# Nanobody mutations against a probable zinc-binding protein from Massilia

An arginine, set among leucines, histidines and acidic side chains, marked the largely helical site studied here. The target was a probable zinc-binding domain-containing protein from Massilia, possibly just one domain of it, and the binder was a nanobody. All complexes were modeled, so both structures and binding outcomes were predictions, not measurements.

Target sequence: MDALKKKRGLPPPATALADPRQWSEKSQGSVAASFRTHYTDQAYRCHACRKEALFSAAEQKFVYEVKKTHIDVRRVLCEACWRERRAVQGKIAACEAQWAASKPELALDAAFLSTWRALLLEHHHYGARLNRATSNMLHKLLDRLVEAN

Starting nanobody: QVQLVESGGGLVQAGGSLTLSCVASGRTFSIDIVGWFRQAPGKEREFVAAIILFRGKTNYADSVKGRFTISRDDAKNTVYLQMNSLKPEETAVYYCAAARIVTTNYAPENFDYWGQGTQVTVSS

In silico complex, binder last:
Amino acid sequence: MDALKKKRGLPPPATALADPRQWSEKSQGSVAASFRTHYTDQAYRCHACRKEALFSAAEQKFVYEVKKTHIDVRRVLCEACWRERRAVQGKIAACEAQWAASKPELALDAAFLSTWRALLLEHHHYGARLNRATSNMLHKLLDRLVEAN
Amino acid sequence: QVQLVESGGGLVQAGGSLTLSCVASGRTFSIDIVGWFRQAPGKEREFVAAIILFRGKTNYADSVKGRFTISRDDAKNTVYLQMNSLKPEETAVYYCAAARIVTTNYAPENFDYWGQGTQVTVSS
Repeated sequence: MDALKKKRGLPPPATALADPRQWSEKSQGSVAASFRTHYTDQAYRCHACRKEALFSAAEQKFVYEVKKTHIDVRRVLCEACWRERRAVQGKIAACEAQWAASKPELALDAAFLSTWRALLLEHHHYGARLNRATSNMLHKLLDRLVEAN
Repeated sequence: QVQLVESGGGLVQAGGSLTLSCVASGRTFSIDIVGWFRQAPGKEREFVAAIILFRGKTNYADSVKGRFTISRDDAKNTVYLQMNSLKPEETAVYYCAAARIVTTNYAPENFDYWGQGTQVTVSS
């Protein structure tokens, strides 16, 4: 809750009634379940783009009661950055599939290797764990191409 | 998707020193090489120095080896060109450039992003 918004007479954060019977079974076992009667708008700062974002009470109700996301999961990316993270994940999977099919040719392809490395770093920027084995392999292959020239 | 902004240009006497900065913003994880080029009036843009970001390997034009140093500060997304022992013939607009694809061919055509340039004038 933004204290400046409260002090300036802004409308109070929206709320929505919580129905813990609709939570996932794991969420219903959470200590927090004993105390949750409402969701309240939660302001947060996106980890990736640093913009202020809102996890609205209505969206919390949908996420916890319909999608069954665990009640203790905290939102760290805004919606736009989450979509970008998912898109990057798909592109990495495509690189992995191409690699599995054509390693000898792709090991000599600077554009492919550079693109894959950039995608790993972009994914990490969005909070994903960096695949260090793949990152190290790509660095070695790119070093080889630089030295061979 | 990547924006490059140079700074640090100006007037300096022959034998003097100057440090140029290039700040990168946007999708900086998509670039593998940052380089400096220069263009004197009536001349083609020529390569000065480059750094390969993932290992810190540097390359220099023969005319500047031993006098110029390219370096980086990854926390600031900034690449520097320290220029020492400057000569009047090094008067030019200096450009920062970046490439998405690793290369050892430092022709301007292989660089995808360019700054607007900063003037360096070396007086005798």

Numbering ran sequentially along each chain, without an antibody scheme. At the start, the binder's CDR1 loop lay against target residues from Ser114 to His125, CDR2 met Arg117 and the stretch from His139 to Glu147, and CDR3 reached from Ala110 across to Asn149. Each candidate was made from the best design so far, called the working design, and compared with it.

## 1. Position 104

Alanine in place of Thr104, in CDR3, ranked worse. The threonine had rested against target Val146 and Asn149, and the candidate could not be placed with confidence. Alanine may have been too short to keep those contacts.

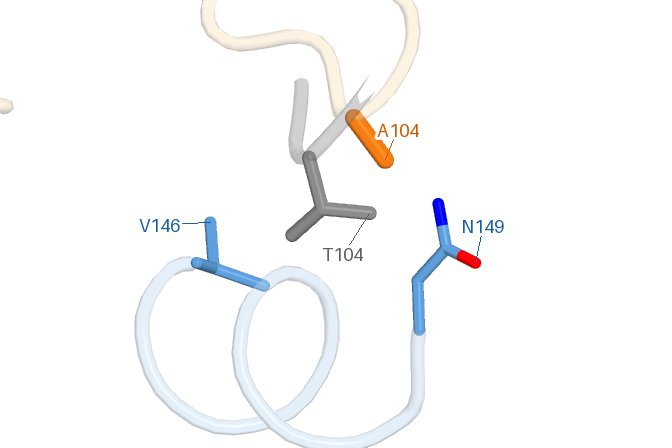
Alanine in place of Thr104 near target Val146 and Asn149, with the old side chain gray, the new one orange and target residues blue. Dashes in these pictures mark polar contacts in a single prediction; the description keeps to bonds found in a majority of the models.

## 2. Position 31

With leucine in place of Ile31, in CDR1, predicted binding was weaker. No reliable pose emerged. The isoleucine had only grazed target Arg117, so the contacts did not explain the loss.

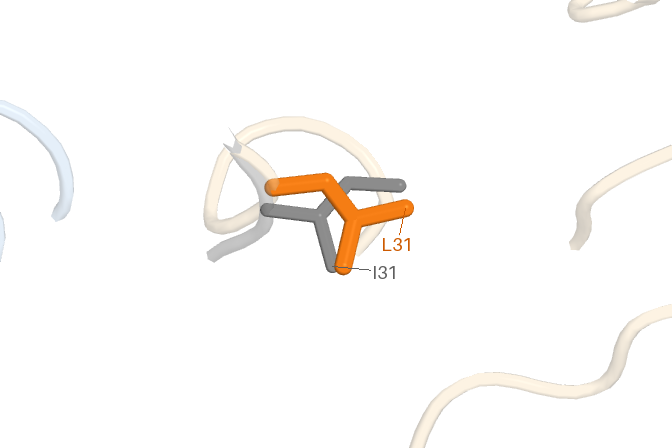
Leucine in place of Ile31, with no target residue close enough to draw.

## 3. Position 29

Methionine in place of Phe29, in CDR1, was expected to hurt. The ring had lain against target Leu121, Glu122 and His125, whereas the candidate's position was uncertain. A flexible chain probably could not replace that broad, rigid face.

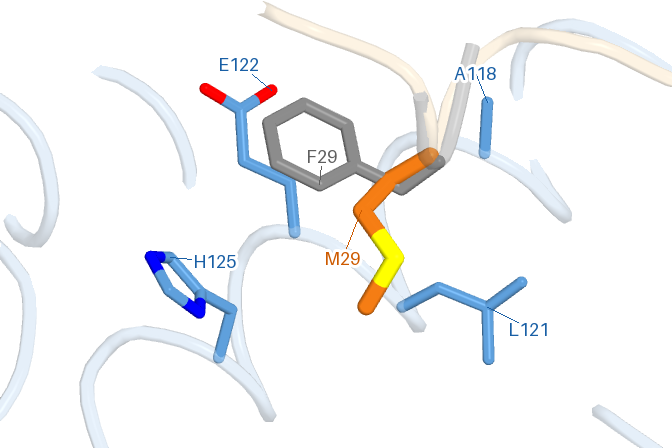
Methionine in place of Phe29, overlaid on the earlier pose beside target Leu121, Glu122 and His125.

## 4. Positions 29 and 31

Isoleucine in place of Phe29, together with threonine in place of Ile31, was inferior by the score. The model settled on no trustworthy pose. Losing the ring against target Leu121, Glu122 and His125 was a plausible cause, but either mutation could have been responsible.

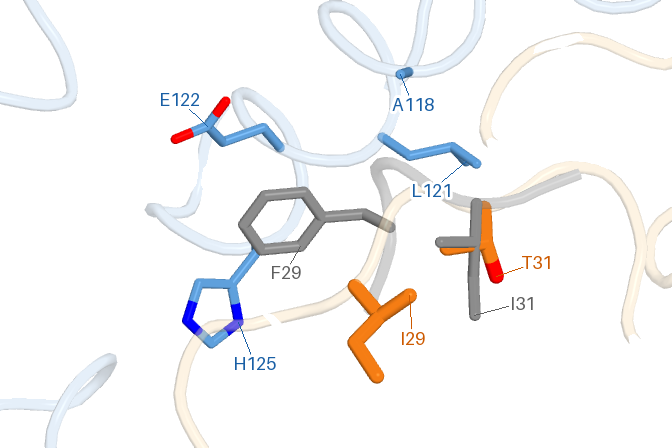
Isoleucine in place of Phe29 and threonine in place of Ile31, overlaid on the earlier pose near target Leu121, Glu122 and His125.

## 5. Position 102

A candidate with histidine in place of Val102, in CDR3, was predicted to bind worse. Valine had nestled against target Leu142 and Val146 while its backbone hydrogen-bonded to Ser114. Histidine's placement was unresolved, but its larger, polar ring may have fitted this hydrophobic spot poorly.

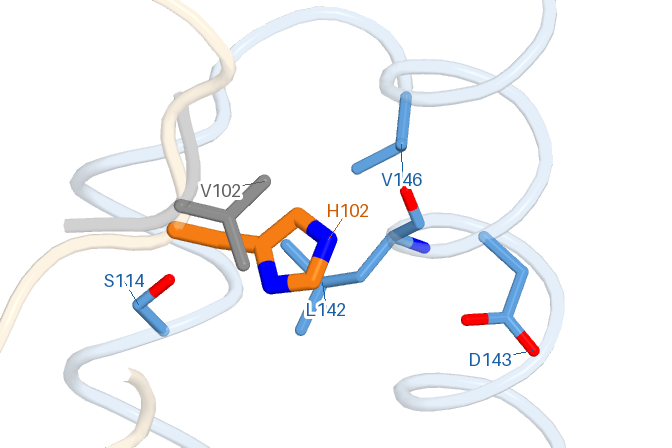
Histidine in place of Val102 near target Ser114, Leu142 and Val146.

## 6. Positions 27 and 32

Lysine in place of Arg27 and leucine in place of Asp32, both in CDR1, ranked about level with the working design and were not kept. Lysine preserved the salt bridge to target Glu122 and added one to Glu84. Leucine leaned on target Ser114, giving up aspartate's hydrogen bond there and its salt bridge to Arg117. Gains and losses may have canceled.

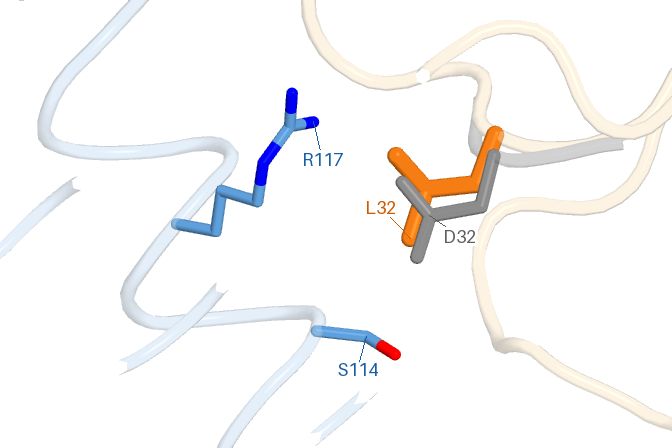
Leucine in place of Asp32 beside target Ser114 and Arg117.

## 7. Position 100

Predicted binding weakened with aspartate in place of Arg100, in CDR3. The candidate lacked a dependable pose. Arginine had merely brushed target Ser114, so no lost contact accounted for the result, and the new negative charge was only a possible cause.

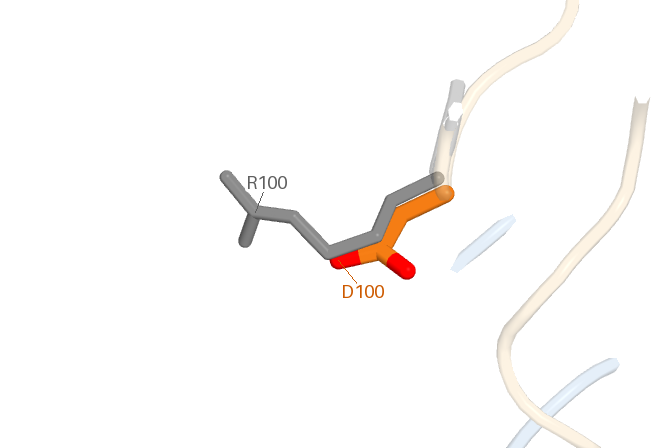
Aspartate in place of Arg100, overlaid on the earlier pose with no target residue close enough to draw.

## 8. Positions 32 and 101

Asparagine in place of Asp32, with lysine in place of Ile101 in CDR3, ranked worse. The pair removed the charge facing target Arg117 and put a charge where isoleucine had covered the nonpolar Ala110 and Ala111. No convincing pose resulted, and the two effects could not be separated.

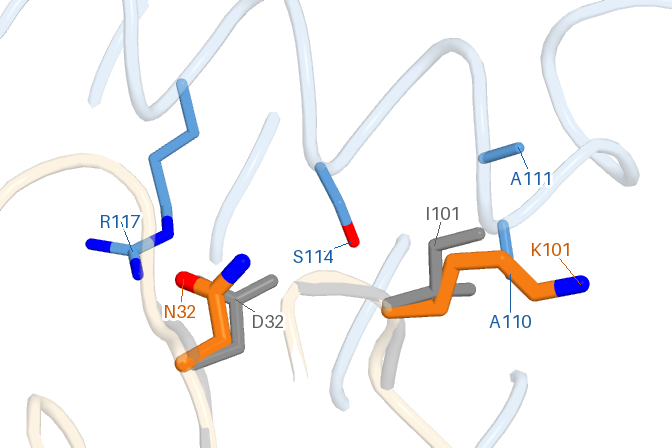
Asparagine in place of Asp32 and lysine in place of Ile101, overlaid on the earlier pose near target Ala110, Ala111, Ser114 and Arg117.

## 9. Positions 54 and 102

Tryptophan in place of Phe54 in CDR2, combined with alanine in place of Val102, was predicted to bind better. Tryptophan kept phenylalanine's contacts with target Arg117, His139 and Leu142, extended to Asp143 and Val146, and hydrogen-bonded to Asp143. Alanine only skimmed Val146, losing valine's packing and the backbone bond to Ser114. Binder Ile52 and Thr104 also lost packing against Val146, and Ile101 against Ala110.

The larger ring may have filled space the valine vacated, though this candidate could not apportion credit. Both mutations entered the working design.

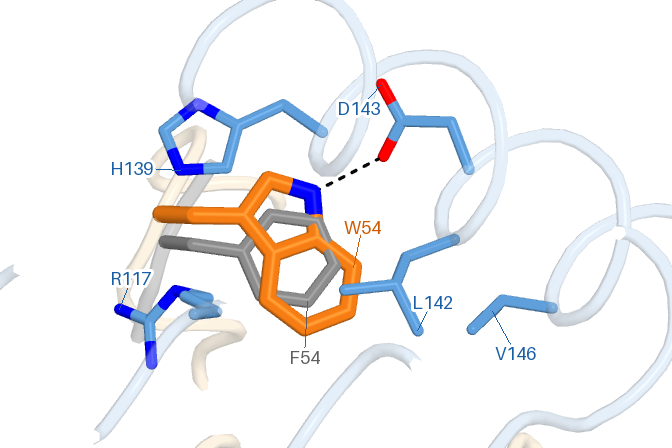
Tryptophan in place of Phe54 among target Arg117, His139, Leu142, Asp143 and Val146.

## 10. Positions 100 and 104

Serine in place of Arg100 plus isoleucine in place of Thr104 ranked far worse. The complex could not be modeled with confidence. Arginine had hardly met the target, but threonine now hydrogen-bonded to the backbone of target Asn149, which isoleucine's side chain could not do. That loss may have contributed, although neither mutation was tested alone.

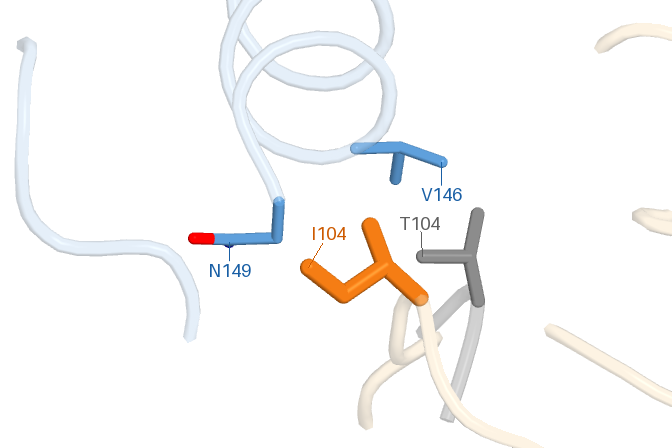
Isoleucine in place of Thr104, overlaid on the earlier pose near target Val146 and Asn149.

## 11. Position 55

Asparagine in place of Arg55, in CDR2, was superior by the score and was carried forward. Arginine had lain against target Asp143 and formed salt bridges with it and Glu147, while asparagine simply hydrogen-bonded to Asp143. The contacts did not readily explain the gain, though a short amide may have cost less to immobilize than a long charged chain.

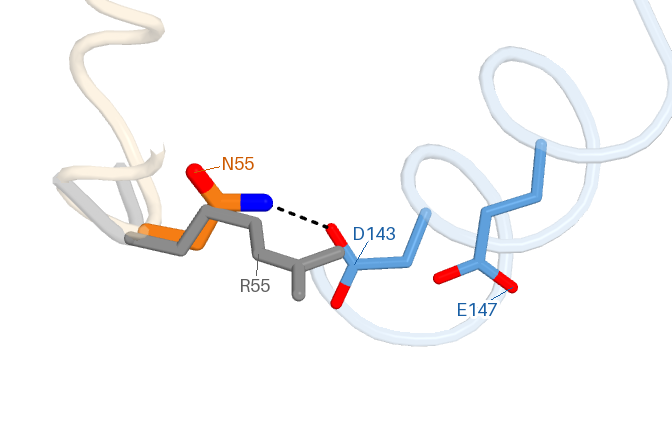
Asparagine in place of Arg55 near target Asp143 and Glu147.

## 12. Position 29

With leucine in place of Phe29, predicted binding was far weaker. Phenylalanine had spanned target Ala118, Leu121, Glu122 and His125, but leucine reached only His125. Elsewhere, binder Ile101 regained target Ala110 and Trp54 lost its packing against Asp143. As with methionine, hydrophobicity without the flat ring seemed insufficient.

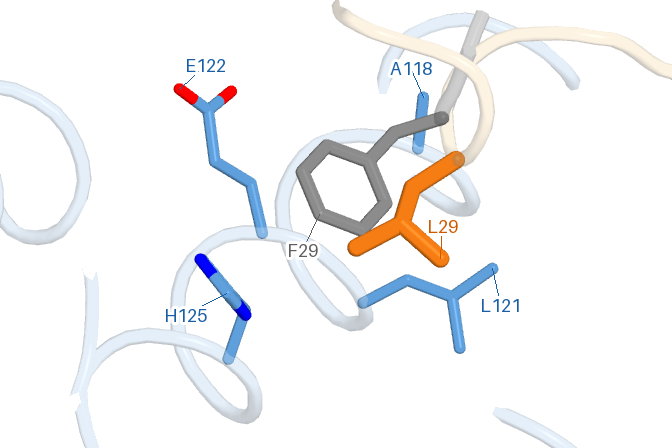
Leucine in place of Phe29 beside target Ala118, Leu121, Glu122 and His125.

## 13. Position 32

Glutamine in place of Asp32 was expected to help, and it joined the working design. The salt bridge to target Arg117 became a hydrogen bond, and the longer side chain lay against Ser114 and bonded to its backbone. That reach may have seated CDR3 better, since binder Ile101 regained Ala110, Ala102 made a backbone bond to Ser114, and Thr104 returned to Val146. However, binder Phe29 left Ala118, and Trp54 no longer packed against Asp143.

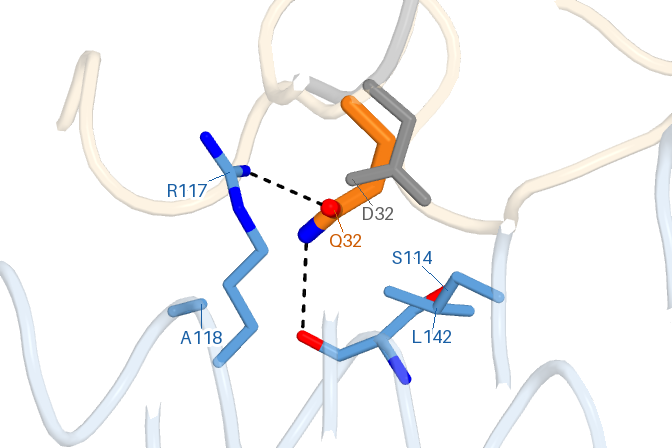
Glutamine in place of Asp32 beside target Ser114 and Arg117.

## 14. Position 54

Phenylalanine in place of Trp54, a reversion, was inferior by the score. It covered target Arg117, His139, Leu142, Asp143 and Val146, and binder Ile52 regained Val146, but the hydrogen bond to Asp143 disappeared. This isolated a benefit of tryptophan in this background, probably from its ring NH.

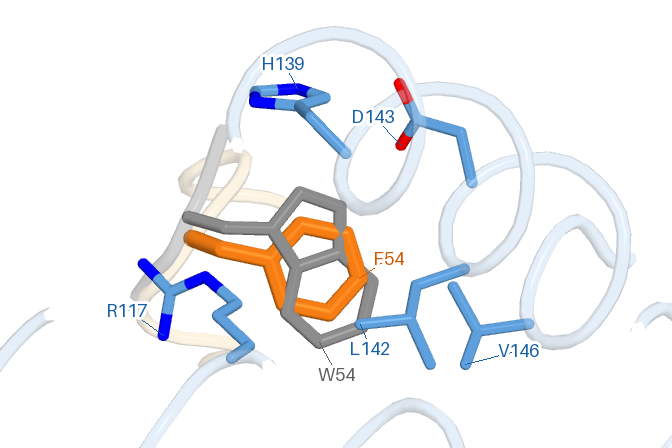
Phenylalanine in place of Trp54 among target Arg117, His139, Leu142, Asp143 and Val146.

## 15. Position 32

The candidate carrying glutamate in place of Gln32 was predicted to bind worse. Glutamate lay against target Ser114 and Arg117, hydrogen-bonded to the serine and restored the salt bridge, but lost the bond to the serine's backbone. Since the two side chains were similar in size, glutamine's advantage likely lay in its neutral amide, which could donate to a backbone carbonyl.

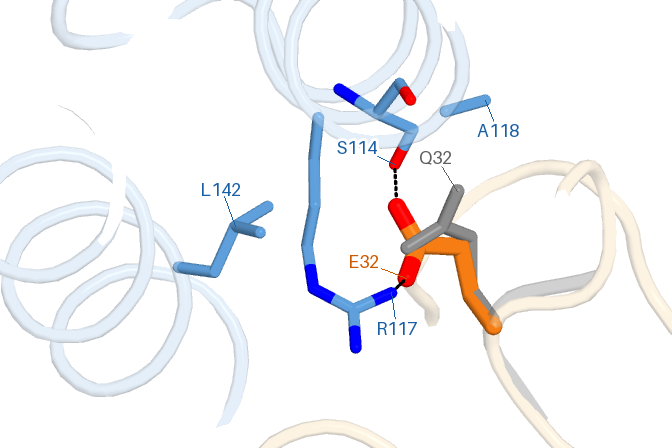
Glutamate in place of Gln32 beside target Ser114 and Arg117.

## 16. Position 53

Isoleucine in place of Leu53, in CDR2, left predicted binding about the same and was not adopted. Both side chains made only glancing contact with target Arg117, so the change in branching probably mattered little.

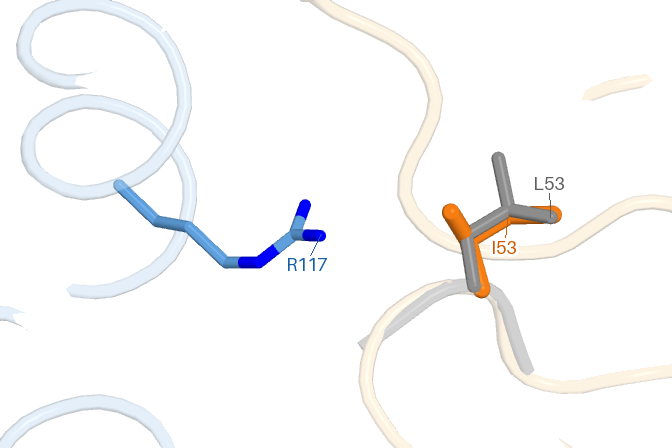
Isoleucine in place of Leu53 near target Arg117.

## 17. Position 100

Isoleucine in place of Arg100 ranked roughly even, leaving the working design unchanged. Like arginine, it scarcely reached target Ser114, while binder Thr104 gained a hydrogen bond to Asn149. A positive charge therefore seemed unnecessary here, despite the earlier result with aspartate.

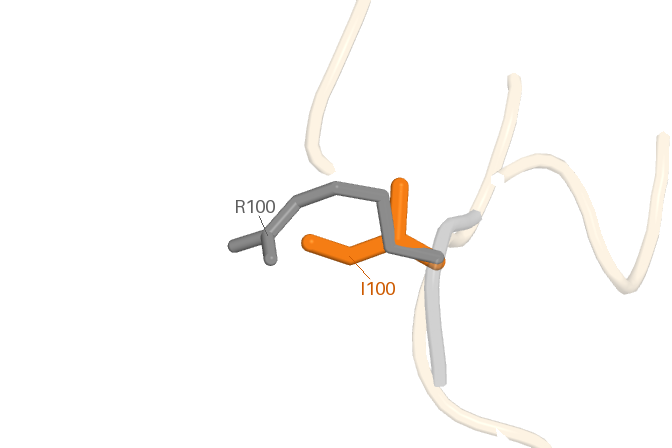
Isoleucine in place of Arg100, with no target residue close enough to draw.

## The resulting design

Candidate 13 was the best overall and ranked far better than the start, with moderate confidence in its predicted interface. It carried glutamine in place of Asp32, tryptophan in place of Phe54, asparagine in place of Arg55 and alanine in place of Val102.

Final nanobody: QVQLVESGGGLVQAGGSLTLSCVASGRTFSIQIVGWFRQAPGKEREFVAAIILWNGKTNYADSVKGRFTISRDDAKNTVYLQMNSLKPEETAVYYCAAARIATTNYAPENFDYWGQGTQVTVSS

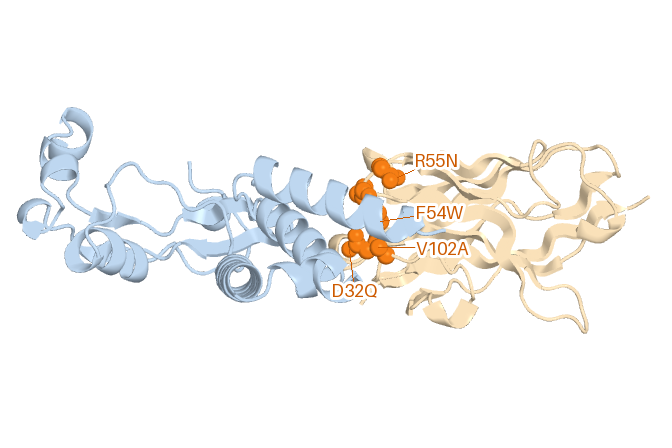
The whole final complex, with the target pale blue, the binder pale orange and side chains that differ from the start as orange spheres.

## What the predictions favored

The predictions favored two aromatic anchors on the binder: Phe29 against target Leu121, Glu122 and His125, and Trp54 across Arg117, His139, Leu142 and Val146, with a hydrogen bond to Asp143. Neutral amides outranked the charged residues they replaced, with Gln32 facing target Ser114 and Arg117 and Asn55 facing Asp143.

Around these, the model retained salt bridges from binder Arg27 to target Glu122 and from Lys57 to Glu147. In CDR3, hydrophobic Ile101 covered target Ala110 and Ala111, small Ala102 bonded through its backbone to Ser114, and Thr104 met Val146 and Asn149.

The predictions argued against nonaromatic side chains at binder position 29, leucine at 31, acids at 32 or 100, histidine at 102 and alanine at 104. Beside this target's charged residues, a well-placed hydrogen bond appeared to be worth more than a salt bridge.